A tryptophan on a strand of the C1q domain-containing protein from Pinctada imbricata marks the site examined here, beside glycine-rich loops. The binder is an antibody Fv, numbered sequentially along each chain. All structures and binding effects below are model predictions, not experimental findings.

Target sequence: MVKFKSILLFLSAKAVGFFARLTKDIAHLGDGQTIEFDTVVTNEGNAYDPRHDHFIAPVAGLYQISVSIMSIPNQNIHCRILKNGVMVSQLYGALADYDADTQVIVLDLQAGDMIWVVHSGGGNERINIYNSYFSGFLIKQHF

Starting antibody: VH: QVQLQESGPGLVAPSQSLSITCTVSGFLVIKYNMNWVRQPPGKGLEWLGMIHVDGEKHYNSALKSRLSISKDNSKSQVFLKMNSLHTDDTARYYCARSYKTGLDYWGQGTTLTVSS VL: DIVLTQSPASLSASVGETVTITCRASGNVNDALAWYQQKQGKSPQLLVYSADQLADGVPSRFSGSGSGTQYSLKINSLQPEDFGSYYCQHYYDPPYTFGGGTKLEIK

Modelled complex:
């Protein structure tokens, strides 16, 4: 009885978590352009690929994904969160002094599912560096 | 190294259908907007349509009823279908990738001739 | 649909000269405008995007400018390899359109 409980505890869920942010403003954004979060702060499980600026789920499970995008004054910004090329949420920074939109979503993912953030709309939009990020973590692995 | 290559039938009779495949390498097609452009002999460029990164499609207004664009992300392929061909559809057909705000990489194009 | 009108339709110039090609849009394209070069028998190549941004590898003698509905491509100190056709294109709202083209001949 005790040995089986100890063995099951050693088979605990895999740790997966990432946090990527901007260190430079991004300008001249095109429609469908991937937002390149250039600074990786956390990458447990090596699930975030900074060369392609996307997250790949290493295991099937329930994940929290969070994205924040800040516009600059007098500029709208529109971004979409894609799962395998299908929009699952969107973000909107309005014409204001610095404006930010944050989406926190929960996704049931299969191993290999890909999540990334794209710009939507015309060119010349800019994203502010201090409050823009892409992060996520595994809540519960599916066995 | 980014490469795009179109392949199509070359010669087709009027009223038939065109199918052209664009095969790409050096980038993930799922991450980019993919465009089709044609150029009749001795004439300018005509944008035909685009499949967006999220799968949404946009078409040239005059040709919309005859066009269909699709992709297979796992095979790195983009497809153009055009129905009810006319001799005026004779052209070189290009696929092209969007880069930021422009078409930064183009295939060599494939020539379609529509004649009886 | 937005119509792009290029001027001139053709022009001739000598090596070393400076030329300007214009593109007028029938509505505001908000700097979502690109320029392409197409040499005889070749695919188009991107020169400029966002009205004034040079694509990678494009020589600095090329420059784009303009805003709203009026745009220009300037080629300083023309080289023999610059002859060919030039096209503007907007990508603001679909459907996208190209200008009618400008044929540049080197004397």
């Amino acid at each position: 009885m005790v040995k089986f409980k100890s063995i099951l505890l050693f088979l605990s869920a895999k740790a997966v978590g990432f946090f990527a942010r901007l260190t430079k403003d991004i300008a001249h954004l095109g429609d469908g352009q991937t937002i390149e979060f250039d600074t990786v702060v956390t990458n447990e499980g090596n699930a975030y690929d900074p060369r392609h600026d996307h997250f790949i789920a290493p295991v099937a499970g329930l994940y929290q994904i969070s994205v924040s995008i800040m516009s600059i004054p007098n500029q709208n910004i529109h971004c979409r969160i894609l799962k395998n090329g299908v929009m699952v949420s969107q973000l909107y920074g309005a014409l204001a002094d610095y404006d930010a939109d944050t989406q926190v979503i929960v996704l049931d993912l299969q191993a290999g599912d890909m999540i990334w953030v794209v710009h939507s709309g015309g060119g010349n939009e800019r994203i502010n560096i201090y409050n823009s990020y892409f992060s996520g973590f595994l809540i519960k692995q599916h066995f | 190294q980014v490469q795009l290559q179109e392949s199509g039938p070359g010669l087709v009779a009027p009223s038939q259908s065109l199918s052209i495949t664009c095969t790409v390498s050096g980038f993930l097609v799922i991450k980019y907007n993919m465009n089709w452009v044609r150029q009749p002999p001795g004439k300018g460029l005509e944008w035909l349509g685009m499949i967006h990164v999220d799968g949404e499609k946009h078409y040239n207004s005059a040709l919309k009823s005859r066009l269909s664009i699709s992709k297979d992300n796992s095979k790195s392929q983009v497809f153009l279908k055009m129905n009810s061909l006319h001799t005026d559809d004779t052209a070189r057909y290009y696929c092209a990738r969007s880069y930021k705000t422009g078409l930064d990489y183009w295939g060599q194009g494939t020539t379609l001739t529509v004649s009886s | 649909d937005i119509v792009l009108t290029q001027s001139p339709a053709s022009l001739s110039a000598s090596v070393g000269e400076t030329v300007t090609i214009t593109c007028r849009a029938s509505g505001n394209v908000n700097d979502a405008l690109a320029w392409y070069q197409q040499k005889q028998g070749k695919s188009p190549q991107l020169l400029v995007y966002s009205a004034d941004q040079l694509a990678d590898g494009v020589p600095s003698r090329f420059s784009g400018s303009g805003s709203g509905t009026q745009y220009s491509l300037k080629i300083n100190s023309l080289q023999p390899e610059d002859f060919g056709s030039y096209y503007c294109q907007h990508y603001y709202d679909p459907p996208y359109t190209f200008g009618g083209g400008t044929k540049l001949e080197i004397k």

## Round 1

Do heavy-chain I to K at position 30 and light-chain S to W at position 50 compromise predicted binding? Yes, severely, so neither is kept. The isoleucine in CDR-H1 rests against target N84, G85 and W116, whereas lysine lies along M114 and W116 and leaves the first two. The CDR-L2 tryptophan keeps target H28 and adds N124, but light-chain Q53 loses H28. Either the new charge or the new bulk could be responsible.

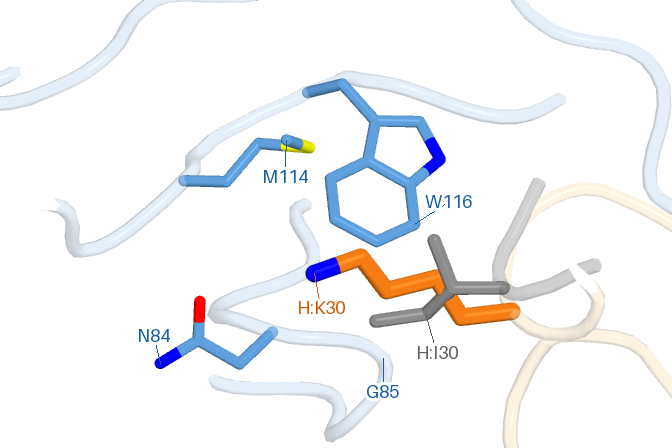
Heavy-chain I to K at position 30 near target N84, G85, M114 and W116, with the old side chain gray, the new one orange and the target blue. In every panel, a dashed line is a polar contact in that particular model; the text counts only contacts that most of the models share.

## Round 2

Is predicted binding lost with heavy-chain S to Q at position 98 and light-chain Y to L at position 96? No, it is gained, and both changes carry forward. The CDR-H3 serine has no steady contact, while the longer glutamine just reaches target D31. The CDR-L3 leucine gives up tyrosine's faint contact with that aspartate. Heavy-chain N33 gains a second hydrogen bond to D31, and heavy-chain K100 trades target Q33 for the A27 backbone. Together, the changes may improve the polar fit around D31.

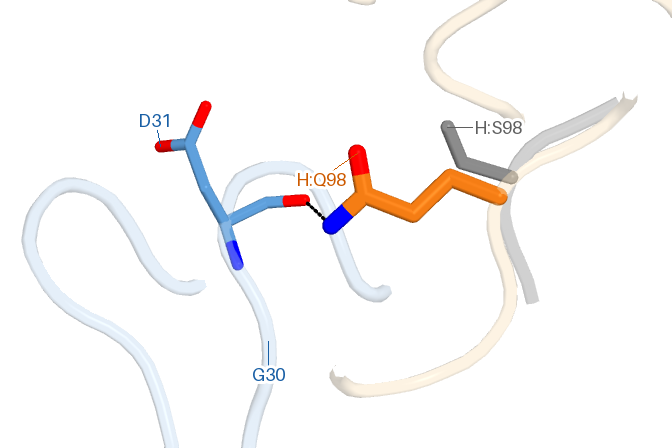
Heavy-chain S to Q at position 98, with target G30 and D31.

## Round 3

Would heavy-chain I to A at position 30 and N to Q at position 33 improve on the best design so far? No, they are a large predicted setback. Alanine only grazes target W116 and loses N84 and G85. Glutamine, also in CDR-H1, lies against target D31 and G32 and bonds to the D31 side chain, but drops asparagine's bond to its backbone. Both losses could matter.

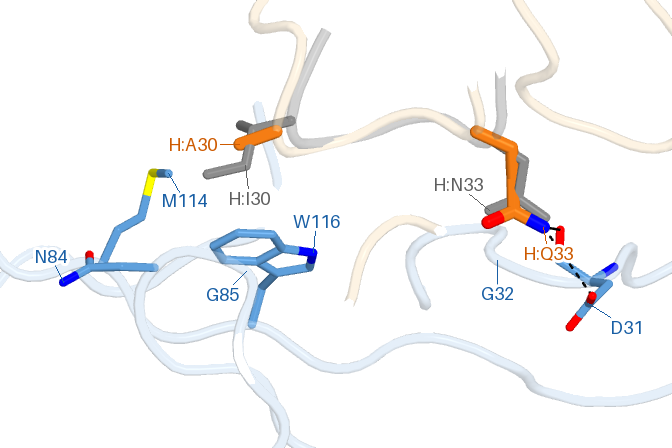
Heavy-chain I to A at position 30 and N to Q at position 33, with target D31, G32, N84, G85 and W116.

## Round 4

Is modelled binding compromised by heavy-chain V to Y at position 53 and light-chain Y to P at position 91? Yes, it weakens. In CDR-H2, tyrosine meets the same target G32, L82 and V118 as valine. Proline drops a faint contact with target G122 and G123, although light-chain Y92 gains contacts nearby. The contacts do not explain the decline, though crowding or a stiffened CDR-L3 might.

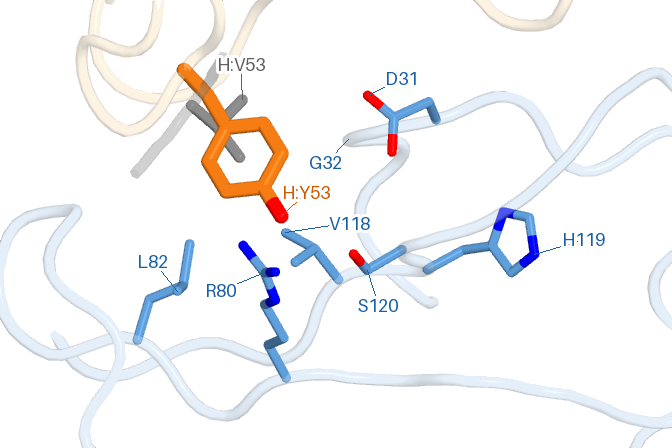
Heavy-chain V to Y at position 53, with target G32, L82 and V118.

## Round 5

Is binding lost with heavy-chain K to H at position 31 and light-chain Y to H at position 91? No, it is predicted to be about the same, and the best design so far stands. The CDR-H1 histidine keeps lysine's contact with target W116 and hydrogen bond to target H54, but loses target T34 and the bond to the target H52 backbone. Light-chain H91 forms a backbone-to-backbone hydrogen bond with target G123, and light-chain N30 bonds to that glycine too. Gains and losses may cancel.

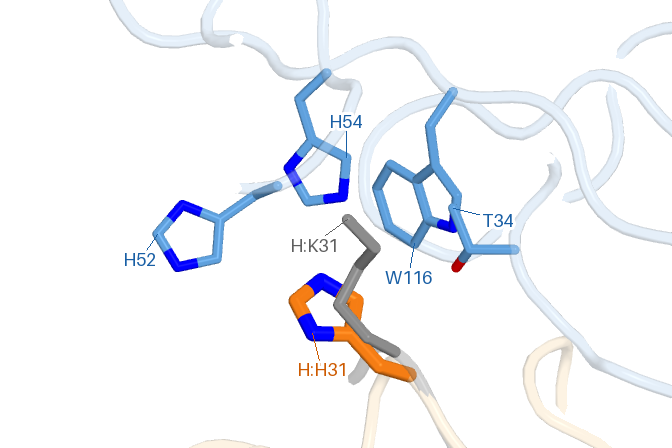
Heavy-chain K to H at position 31, with target T34, H52, H54 and W116.

## Round 6

Would switching to heavy-chain K to W at position 31 and H to N at position 52 give a better binder? No, the prediction is far worse. Lysine's contacts with target T34, H52, H54 and W116 are at stake, as are the CDR-H2 histidine's bond to target D31 and contact with G32. The variant cannot be placed reliably, so its new contacts are unknown.

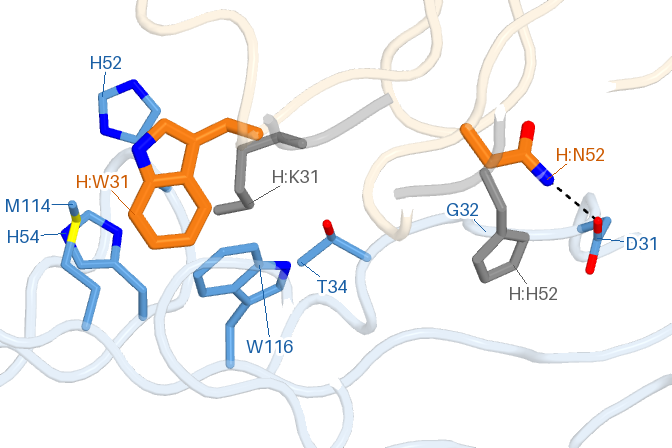
Heavy-chain K to W at position 31 and H to N at position 52, with target D31, T34, H52, H54 and W116.

## Round 7

Do heavy-chain V to Y at position 53 and D to Y at position 54 compromise computed binding? Yes, badly. Two large rings replace the valine against target G32, L82 and V118 and the aspartate paired with target R80. No trustworthy arrangement emerges, but tyrosine cannot supply that salt bridge, and crowding is plausible.

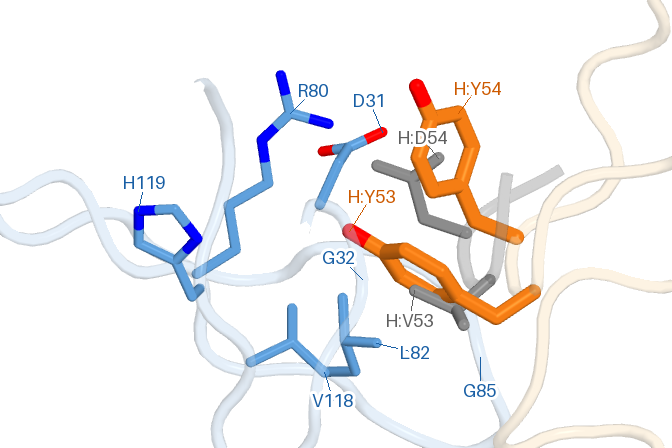
Heavy-chain V to Y at position 53 and D to Y at position 54, with target G32, R80, L82 and V118.

## Round 8

Is predicted binding lost with heavy-chain K to S at position 31 and D to S at position 54? Yes, it declines sharply. The first serine merely brushes target G32, T34 and H54, without lysine's hydrogen bonds or W116 contact. The second skims target R80 and its neighbours with no salt bridge. Serine probably lacks the reach needed at one site, the charge needed at the other, or both.

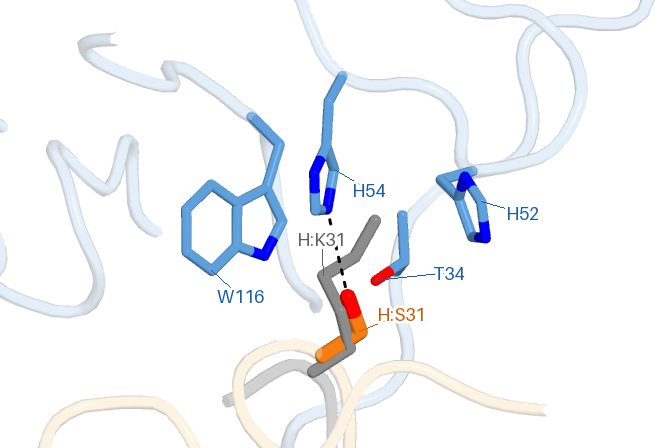
Heavy-chain K to S at position 31, with target T34, H52, H54 and W116.

## Round 9

Would heavy-chain I to N at position 30 and light-chain N to D at position 30 improve the design? No, the model shows a setback. Asparagine retains target W116 but loses N84 and G85, perhaps fitting less snugly than the nonpolar isoleucine. The CDR-L1 aspartate keeps only a faint contact with target N124, dropping G123, and light-chain S50 leaves target H28.

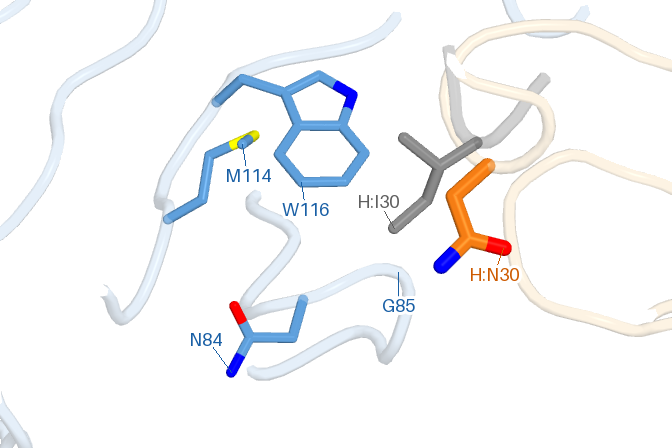
Heavy-chain I to N at position 30, with target N84, G85, M114 and W116.

## Round 10

Do heavy-chain H to R at position 52 and light-chain Y to H at position 91 compromise predicted binding? No, they improve it, and both join the best design so far. Arginine turns the hydrogen bond to target D31 into a salt bridge, though it sits near the like charge of target R80. As in round 5, light-chain H91 and N30 both bond to the backbone of target G123, this time with heavy-chain K31 intact. Either change could supply the gain.

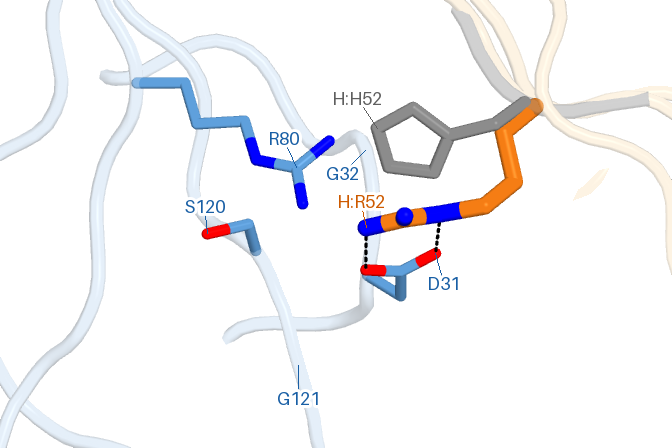
Heavy-chain H to R at position 52, with target D31, G32 and R80.

## Round 11

Is binding lost with heavy-chain L to Y at position 28 and I to R at position 30? Yes, it is expected to fall steeply. Tyrosine loses leucine's slight contact with target H54. Arginine only grazes target H54, M114 and W116, where isoleucine sits against N84, G85, M114 and W116. Heavy-chain K31 also loses target H54 and W116, suggesting a disturbed CDR-H1 that new light-chain contacts cannot offset.

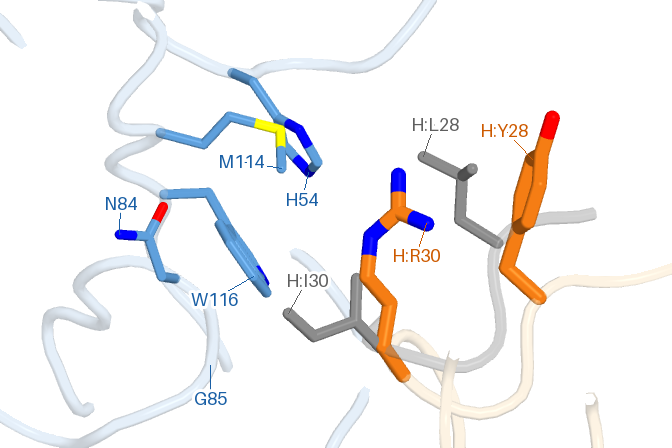
Heavy-chain L to Y at position 28 and I to R at position 30, with target H54, N84, G85, M114 and W116.

## Round 12

Would heavy-chain R to H at position 52 and light-chain D to S at position 93 be an improvement? No, they are a lateral move in the prediction and are not kept. Histidine returns to a hydrogen bond with target D31, removing both the salt bridge and the like charge near R80. Serine drops a faint contact with target G122, which light-chain Y92 also leaves. The tie suggests that the salt bridge is dispensable and that light-chain H91 may account for much of round 10's gain.

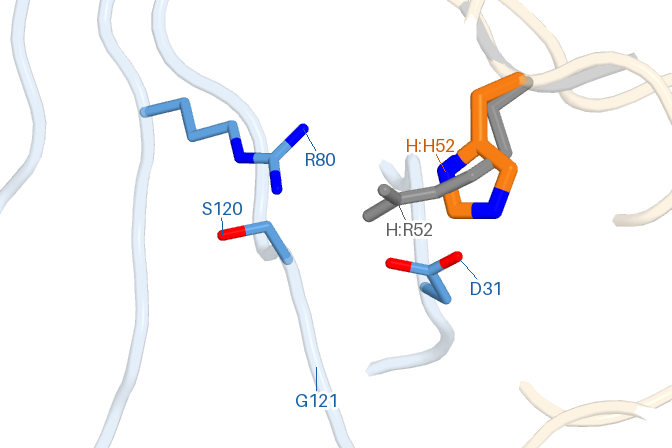
Heavy-chain R to H at position 52, with target D31 and R80.

## Round 13

Do heavy-chain I to F at position 30 and V to H at position 53 compromise modelled binding? Yes, greatly. Phenylalanine keeps target M114 and W116 but loses N84 and G85. Histidine keeps target G32 and V118 but loses L82. Compact, branched side chains seem to fit these spots better than rings, though the two effects cannot be separated.

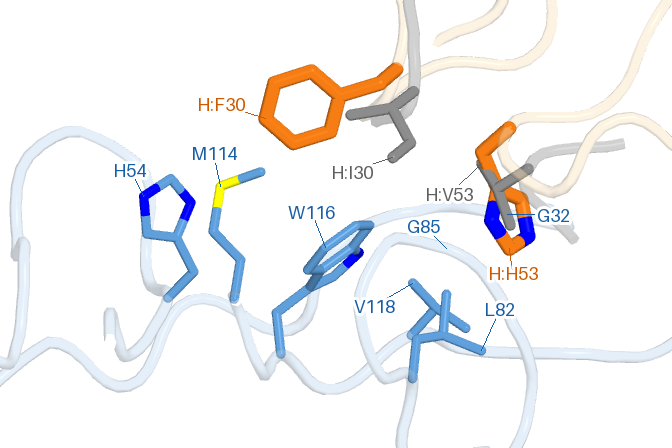
Heavy-chain I to F at position 30 and V to H at position 53, with target G32, L82, G85, M114, W116 and V118.

## Round 14

Is predicted binding lost with heavy-chain R to Y at position 52 and light-chain S to N at position 50? Yes, by a wide margin. Tyrosine lies against target D31 with a hydrogen bond in place of the salt bridge. Asparagine bonds to both target H28 and N124, where serine bonds only to N124. Since histidine manages without the salt bridge, a likelier cost is the disturbance nearby: heavy-chain N33 loses a bond to D31, and light-chain Y92 leaves target G122.

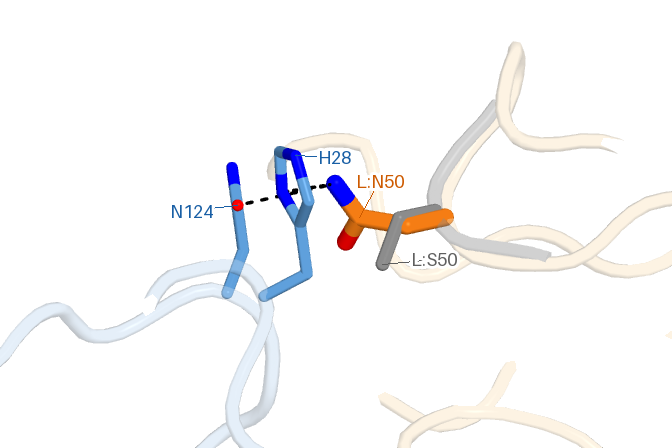
Light-chain S to N at position 50, with target H28 and N124.

## What the predictions favor

The best design overall comes from round 10, with a confidently modelled interface and better predicted binding than the start. It carries heavy-chain H to R at position 52 and S to Q at position 98, plus light-chain Y to H at position 91 and Y to L at position 96.

Final antibody: VH: QVQLQESGPGLVAPSQSLSITCTVSGFLVIKYNMNWVRQPPGKGLEWLGMIRVDGEKHYNSALKSRLSISKDNSKSQVFLKMNSLHTDDTARYYCARQYKTGLDYWGQGTTLTVSS VL: DIVLTQSPASLSASVGETVTITCRASGNVNDALAWYQQKQGKSPQLLVYSADQLADGVPSRFSGSGSGTQYSLKINSLQPEDFGSYYCQHHYDPPLTFGGGTKLEIK

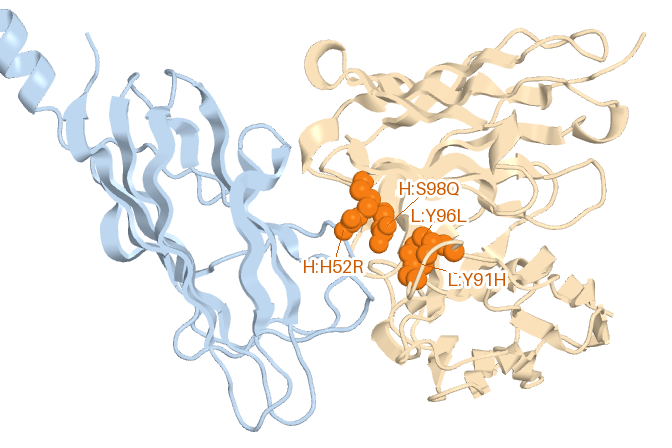
The final complex, with the target pale blue, the antibody pale orange and side chains that differ from the start as orange spheres.

Every change comes paired, so preferences at single positions are inferences. The predictions favor compact, branched, nonpolar side chains at heavy-chain I30, against target N84, G85, M114 and W116, and at heavy-chain V53, against target G32, L82 and V118. Heavy-chain position 31 suits lysine, or perhaps histidine, reaching target H54 and W116.

Target D31 is best surrounded by hydrogen-bond donors: heavy-chain N33, Q98, and arginine or histidine at position 52. Target R80 pairs with acidic heavy-chain D54 and E56. Light-chain H91 and N30 hold the backbone of target G123, while the small light-chain S50 meets target H28 and N124.

The predictions argue against replacing heavy-chain I30, putting rings at heavy-chain position 53, removing the charge of heavy-chain D54, or enlarging light-chain S50.